Mutations in an antibody Fv directed at a bacterial DUF4242 domain-containing protein

The target was a bacterial DUF4242 domain-containing protein, with the sequence: MARVIVERAFDQPASFADIQAREDQFAWCLEQHRVKFIRSYFSKDRRRMICEYEAPDAETVREVQRTASMPFERIWTAEAFEWE

The starting Fv, numbered sequentially along each chain, was: VH: QVQLVESGPGLVQPSQSLSITCTVSGFSLSSYLIHWVRQSPGKGLEWLGVIAQEGYTHYNAAFISRLSITKDNSKSQVFFKMNSLQPNDTAVYYCDRMGNTPTQESYWGQGTLVTVSA VL: DVLMTQSPLSLPVSLGDQASISCRSSQTLQLFQGRNILEWYLQKPGQSPKLLIYKASNRDYGVPDRFSGSGSGTDFTLKISRVEAEDLGVYYCFQKLHLPLTFGGGTKLEIK

A model of the two together, with the target as the first chain:
Amino acid sequence: MARVIVERAFDQPASFADIQAREDQFAWCLEQHRVKFIRSYFSKDRRRMICEYEAPDAETVREVQRTASMPFERIWTAEAFEWE
Amino acid sequence: QVQLVESGPGLVQPSQSLSITCTVSGFSLSSYLIHWVRQSPGKGLEWLGVIAQEGYTHYNAAFISRLSITKDNSKSQVFFKMNSLQPNDTAVYYCDRMGNTPTQESYWGQGTLVTVSA
Amino acid sequence: DVLMTQSPLSLPVSLGDQASISCRSSQTLQLFQGRNILEWYLQKPGQSPKLLIYKASNRDYGVPDRFSGSGSGTDFTLKISRVEAEDLGVYYCFQKLHLPLTFGGGTKLEIK
């Protein structure tokens, strides 16, 4: 399992509730592919979003995002670091 | 006003193929999933498959060898095809839009009865 | 396949009574972060099913507040606080988390 980052951009301000509702409609797809949502950072102008997932790899997340018709610019594998 | 209408053959001979057209209005097929469900006295409600906004499909494994779902967004139509029908495929077949908004608005077609003669 | 078991199969009531319908799944329907991907439908005689409750506890648009859903994981309940004549029909639970998506066998709500 790896940490996967999804970068999204929207031409018009988007609603977090609508994005969550769309992902929930594809819950079976996330479950089947072992993709788990962790958190999002959503810009104040509602045009840019960073979503974090736990998943087998970035390609698996890309497949799920395409199936769900979720907009994304880039998807990549990350390591998390925190100050101690 | 959101509406879905199934149009099917009514009567099908054993071993023949079933084709049903779901015509939608009041929304764009490019924005919503369309699910297919059937209902029979012996098996109740059975989920058959789904076609997503971008055209990706997922089928119930019990039907995957004989089921095909396609669509034409410009015509507002979803096409359901199932091969090799047998009498136990007699059912009412529905297309439905399951919601993808905060209110989860759901719309089902009226259904079309398909009878497979013995 | 996830088995959805409803009880009772038939529920006779008087108008104004409270009704309670149970649905049990053979696998957890709880998604990460606690959302339960479970729906309730009502099918009135001669009609197609209509959504009442999504994500276990949220009423669909236009559904009266006498309908409430509760539960988590594998055990779910639909309650009708005061049954009215228009509530008669067959109630189905439906899970949308595990492929293939599966319905319960139904509970018929009828006036005794």

All structures and effects on binding were computed rather than measured.

The first mutant had tyrosine in place of heavy His58, glutamate in place of heavy Met98 and valine in place of light Leu99. Its predicted affinity improved over the starting design. Heavy Tyr58 still lay against target Trp28 and added packing and a hydrogen bond with target His33, probably through its longer reach. Heavy Glu98 rested on target Gln25, which methionine had only grazed, while light Val99 kept the contacts with target Trp28 and Gln32. No single mutation could be credited, and all three entered the running best.

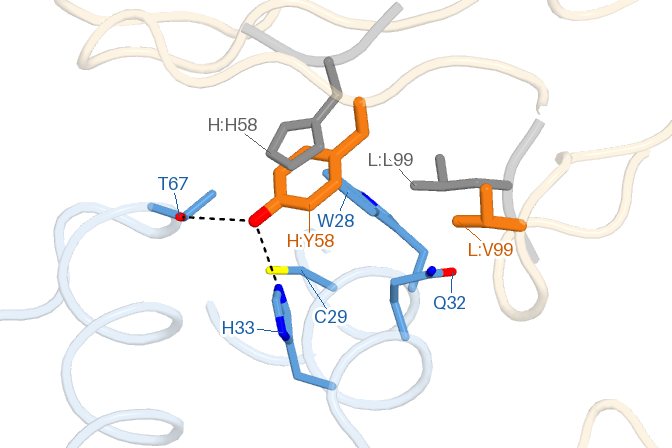
Tyrosine in place of heavy His58 and valine in place of light Leu99 near target Trp28, Gln32 and His33, with old side chains gray, new ones orange and target residues blue. These views use one predicted model apiece and draw its polar contacts as dashes; only those that persist from model to model count as bonds in the text.

Next came tyrosine in place of heavy Glu98 and threonine in place of light Val99. For binding, the pair was predicted to be detrimental. Tyrosine still met target Gln25, but the threonine, more polar than valine, lost target Gln32 while keeping Trp28. The hydrogen bond from heavy Tyr58 to target His33 also disappeared. Neither mutation was kept.

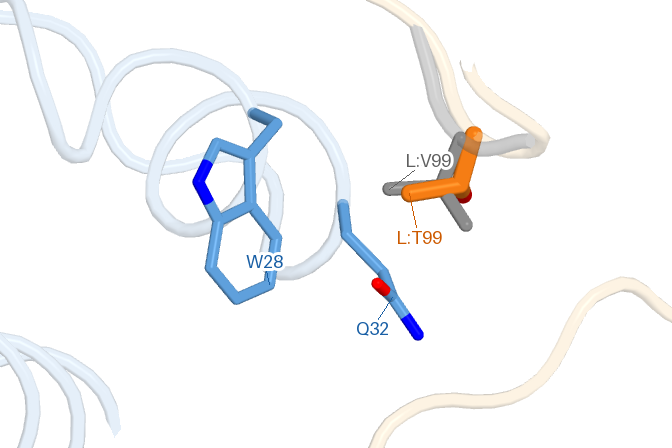
Threonine in place of light Val99, with target Trp28 and Gln32.

With proline in place of light Phe32, the Fv was predicted to bind better. Phenylalanine had leaned on target Lys36, whereas proline made no lasting contact; elsewhere, heavy Thr101 gained contact with target Ala21. Proline may have restrained the loop favorably, although the local contacts did not explain the gain. It was carried forward.

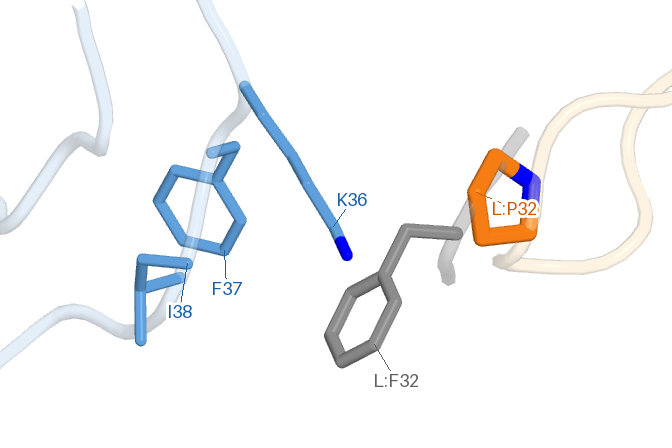
Proline in place of light Phe32, with target Lys36, Phe37 and Ile38.

Once tyrosine stood in place of light Lys96, binding was expected to decrease relative to the running best. Lysine had skimmed target Gln25 and Trp28, and tyrosine added only marginal contact with target Asp24 and Ala27. Heavy Thr101 lost target Ala21. The ring may have offered too little to offset losing a positive charge near an acidic surface, and lysine stayed.

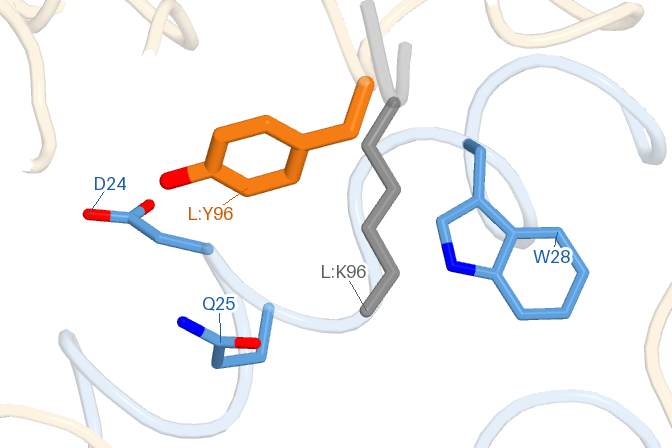
Tyrosine in place of light Lys96, with target Asp24, Gln25 and Trp28.

Another mutant carried phenylalanine in place of heavy Tyr56 and tyrosine in place of light Arg35. Its modelled affinity was far lower than that of the running best. Arginine had formed a salt bridge with target Asp24 and a hydrogen bond with target Gln20; tyrosine instead hydrogen-bonded to target Asp18 and lay against Ala21. Heavy Phe56 kept target Glu63 and added His33. The lost charge pair was a plausible cause, though not isolated, and both mutations were dropped.

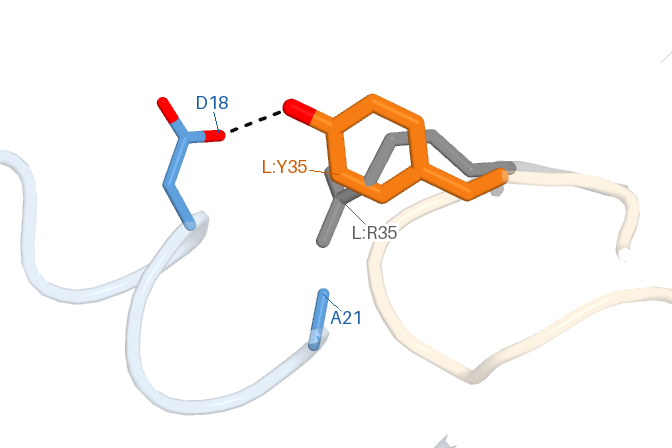
Tyrosine in place of light Arg35 near target Asp18 and Ala21, with the old binder superimposed on the new pose.

As a result of isoleucine in place of heavy Leu33, alanine in place of heavy Thr101 and glutamate in place of light Leu97, much predicted affinity was lost. Isoleucine kept target Phe26 but exchanged Trp28 for Gln25. Threonine had contacted target Ala21 and Arg22 and made a backbone hydrogen bond to Gln25, whereas alanine merely brushed Ala21. The glutamate gave up firm packing against target Ala27 and may have been repelled by target Glu31. None was retained.

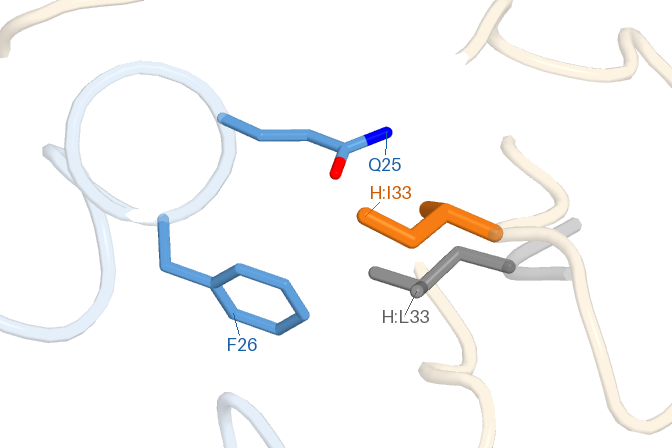
Isoleucine in place of heavy Leu33 near target Gln25 and Phe26, with the old binder superimposed on the new pose.

Phenylalanine in place of heavy Tyr58 was combined with arginine in place of light Lys96. Predicted affinity diminished versus the running best. Lacking the hydroxyl, the ring still lay against target Trp28 and His33 but lost its hydrogen bonds to target His33 and Glu63. Arginine, like lysine, hardly reached the target. Either mutation could have been responsible, and both were set aside.

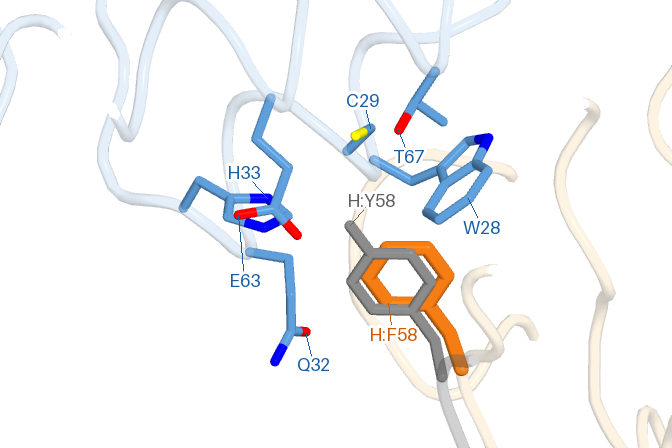
Phenylalanine in place of heavy Tyr58, with target Trp28, His33, Glu63 and Thr67.

As far as binding went, phenylalanine in place of heavy Leu33 with tyrosine in place of light Leu31 was computed to be detrimental. Phenylalanine kept target Phe26 and Trp28 and added Thr67. Tyrosine settled against target Glu23, Asp24 and Ala27, where leucine had made little contact. Heavy Tyr56 lost target Glu63, but the contacts did not clearly explain the decline. The pair was discarded.

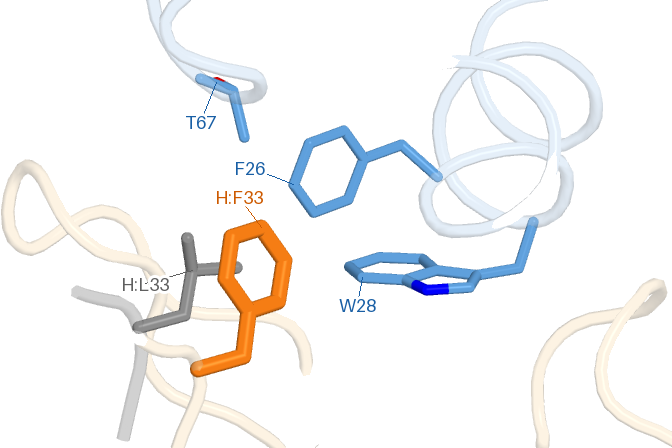
Phenylalanine in place of heavy Leu33, with target Phe26, Trp28 and Thr67.

Given isoleucine in place of heavy Leu33, threonine in place of heavy Gly99 and phenylalanine in place of light Leu97, the Fv was predicted to bind worse. Isoleucine again lost target Trp28, perhaps because it branches closer to the backbone than leucine. Threonine preserved the backbone hydrogen bond to target Gln25, and phenylalanine reached target Glu31 as well as Ala27. The effects could not be separated, and the running best stood.

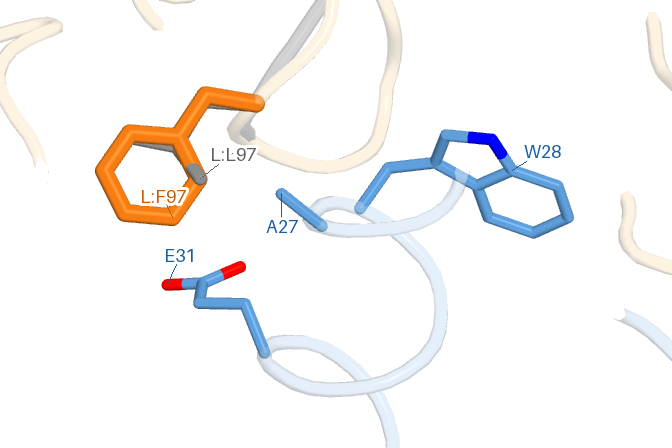
Phenylalanine in place of light Leu97, with target Ala27, Trp28 and Glu31.

Once glutamine was put in place of heavy Glu54 and phenylalanine in place of light Ile37, binding was expected to increase. Glutamine traded contact with target Arg66 for a hydrogen bond to target Ser69. Phenylalanine lay against target Asp24 and Ala27, apparently filling space that isoleucine had left open. Heavy Tyr56 shifted from target Glu63 to Arg66 and Thr67, and heavy Leu33 from target Trp28 to Gln25. Both mutations joined the running best, their separate contributions unknown.

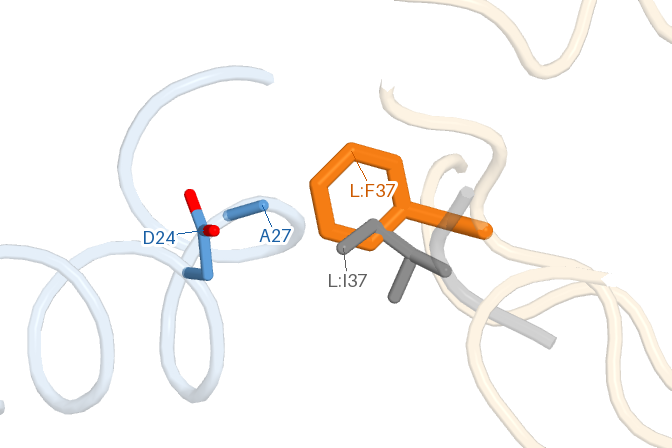
Phenylalanine in place of light Ile37, with target Asp24 and Ala27.

For valine in place of heavy Glu98, modelled affinity was lower than that of the running best. Valine still touched target Gln25 but could not reproduce glutamate's hydrogen bond to it. Because this mutation was made alone, it suggested that a polar partner for that amide mattered beyond packing. Glutamate was retained.

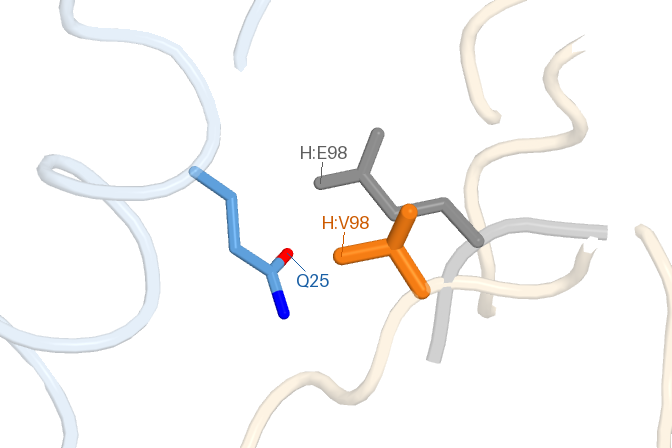
Valine in place of heavy Glu98, with target Gln25.

As a result of proline in place of heavy Ala52 and arginine in place of light Gly34, predicted affinity was neither appreciably gained nor lost. Proline firmed up a faint contact with target Thr67, while arginine, like glycine, stayed clear of the target. Heavy Gln54 gained a hydrogen bond to the backbone of target Arg66, but heavy Tyr56 lost target Arg66 and Thr67, so the changes may have cancelled. Neither mutation was adopted.

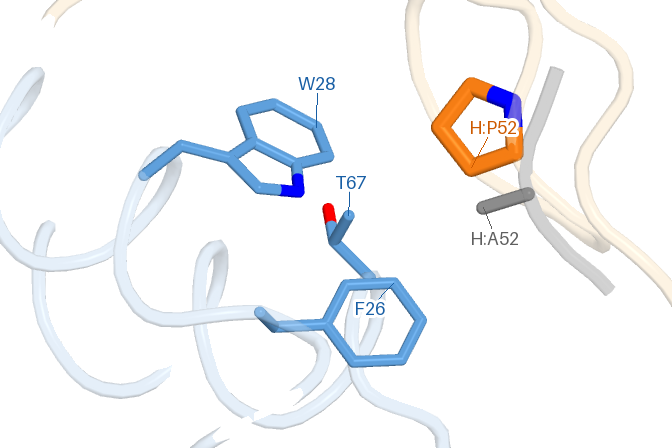
Proline in place of heavy Ala52, with target Phe26, Trp28 and Thr67.

The next mutant had glutamate in place of heavy Gln54 and proline in place of heavy Tyr56. Predicted affinity diminished greatly versus the running best. The hydrogen bond to target Ser69 and the packing against target Arg66 and Thr67 vanished, leaving glutamate only brushing target Lys36. The Fv also shifted on the target, with contacts lost from both chains. Removing two neighboring holds together may have unsettled the loop, and the mutant was dropped.

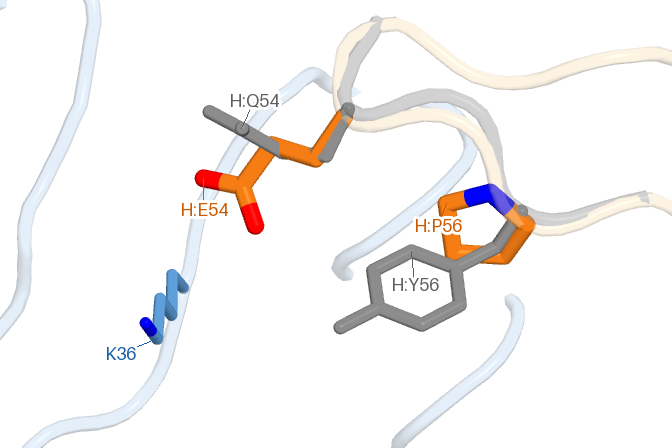
Glutamate in place of heavy Gln54 and proline in place of heavy Tyr56, with target Lys36 and the old binder superimposed on the new pose.

Proline in place of heavy Tyr56 then appeared with phenylalanine in place of heavy Tyr58 and valine in place of heavy Gln104. For binding, this set was predicted to be roughly neutral. Proline scarcely reached target Thr67, phenylalanine kept target Trp28 and Cys29 but exchanged His33 for Thr67, and heavy position 104 remained out of contact. The contacts did not explain this tolerance, but it implied that proline alone need not cause the preceding loss and that the heavy Tyr58 hydroxyl was not always needed. The running best was unchanged.

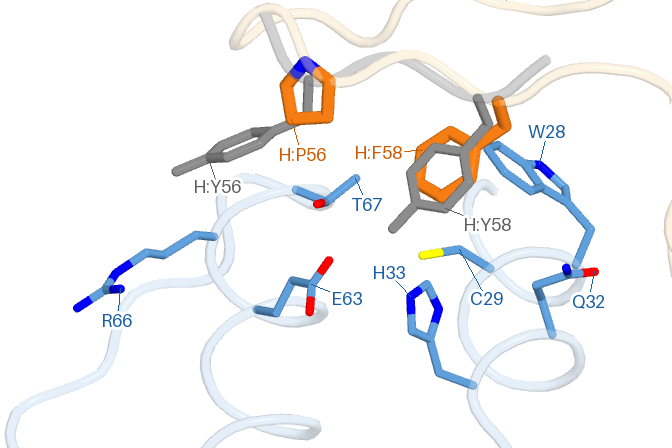
Phenylalanine in place of heavy Tyr58 and proline in place of heavy Tyr56, with target Trp28, His33, Arg66 and Thr67.

With leucine in place of heavy Thr103, the Fv was predicted to bind about equally well. Neither side chain engaged the target steadily, which probably accounted for the indifference. Threonine stayed.

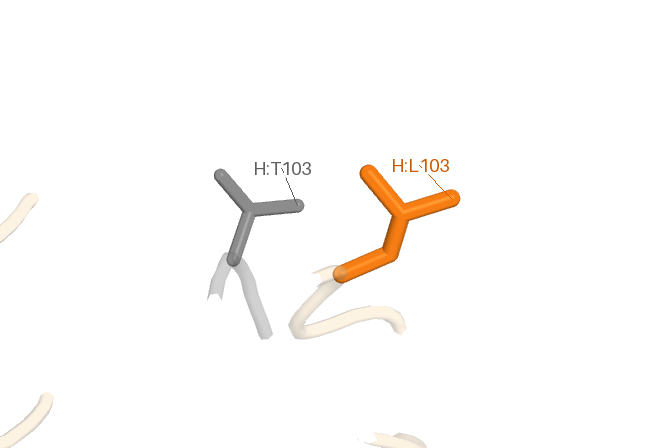
Leucine in place of heavy Thr103, with no target residue near enough to be drawn.

Once tryptophan stood in place of light Leu97, binding was expected to decrease. Both side chains lay against target Ala27 and Glu31, and new hydrogen bonds linked light Arg35 to target Gln20 and light His98 to target Glu31. The contacts thus left the decline unexplained, though the bulky ring may have fitted less comfortably. Leucine was kept.

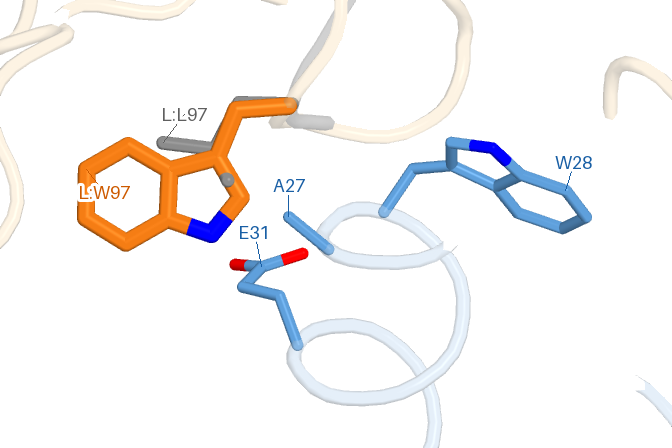
Tryptophan in place of light Leu97, with target Ala27, Trp28 and Glu31.

The overall best design carried heavy Gln54, Tyr58 and Glu98 with light Pro32, Phe37 and Val99, and was predicted to bind far better than the start. Its sequence was: VH: QVQLVESGPGLVQPSQSLSITCTVSGFSLSSYLIHWVRQSPGKGLEWLGVIAQQGYTYYNAAFISRLSITKDNSKSQVFFKMNSLQPNDTAVYYCDREGNTPTQESYWGQGTLVTVSA VL: DVLMTQSPLSLPVSLGDQASISCRSSQTLQLPQGRNFLEWYLQKPGQSPKLLIYKASNRDYGVPDRFSGSGSGTDFTLKISRVEAEDLGVYYCFQKLHVPLTFGGGTKLEIK

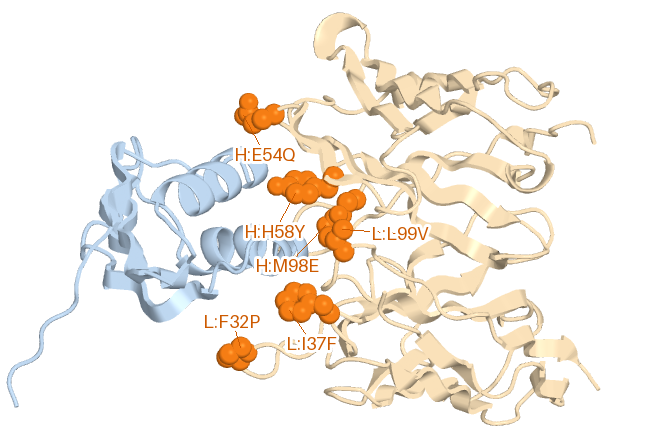
The final complex, with the target pale blue, the binder pale orange and side chains differing from the start as orange spheres.

Overall, the predictions favored nonpolar packing around target Trp28, supplied by heavy Val50 and Tyr58 and light Val99 and Leu101, with polar partners alongside. Target Asp24 was paired with the positive charges of light Arg35 and Lys55, and target Gln25 was hydrogen-bonded by heavy Glu98 and the backbone of heavy Gly99. The favored design also placed an aromatic ring at light position 37 against target Asp24 and Ala27, an amide at heavy position 54 beside target Ser69, and heavy Tyr56 against target Arg66 and Thr67. Leucine remained preferred at heavy position 33, on target Phe26, and at light position 97, on target Ala27 and Glu31. Light Pro32 helped without steady contact.

The predictions argued against valine at heavy position 98, tyrosine at light position 96 and tryptophan at light position 97. From combined mutations, and so less certainly, they also disfavored removing light Arg35, placing an acid near target Glu31, and stripping the contacts of heavy positions 54 and 56 together. Larger side chains and extra contacts did not by themselves ensure better predicted binding.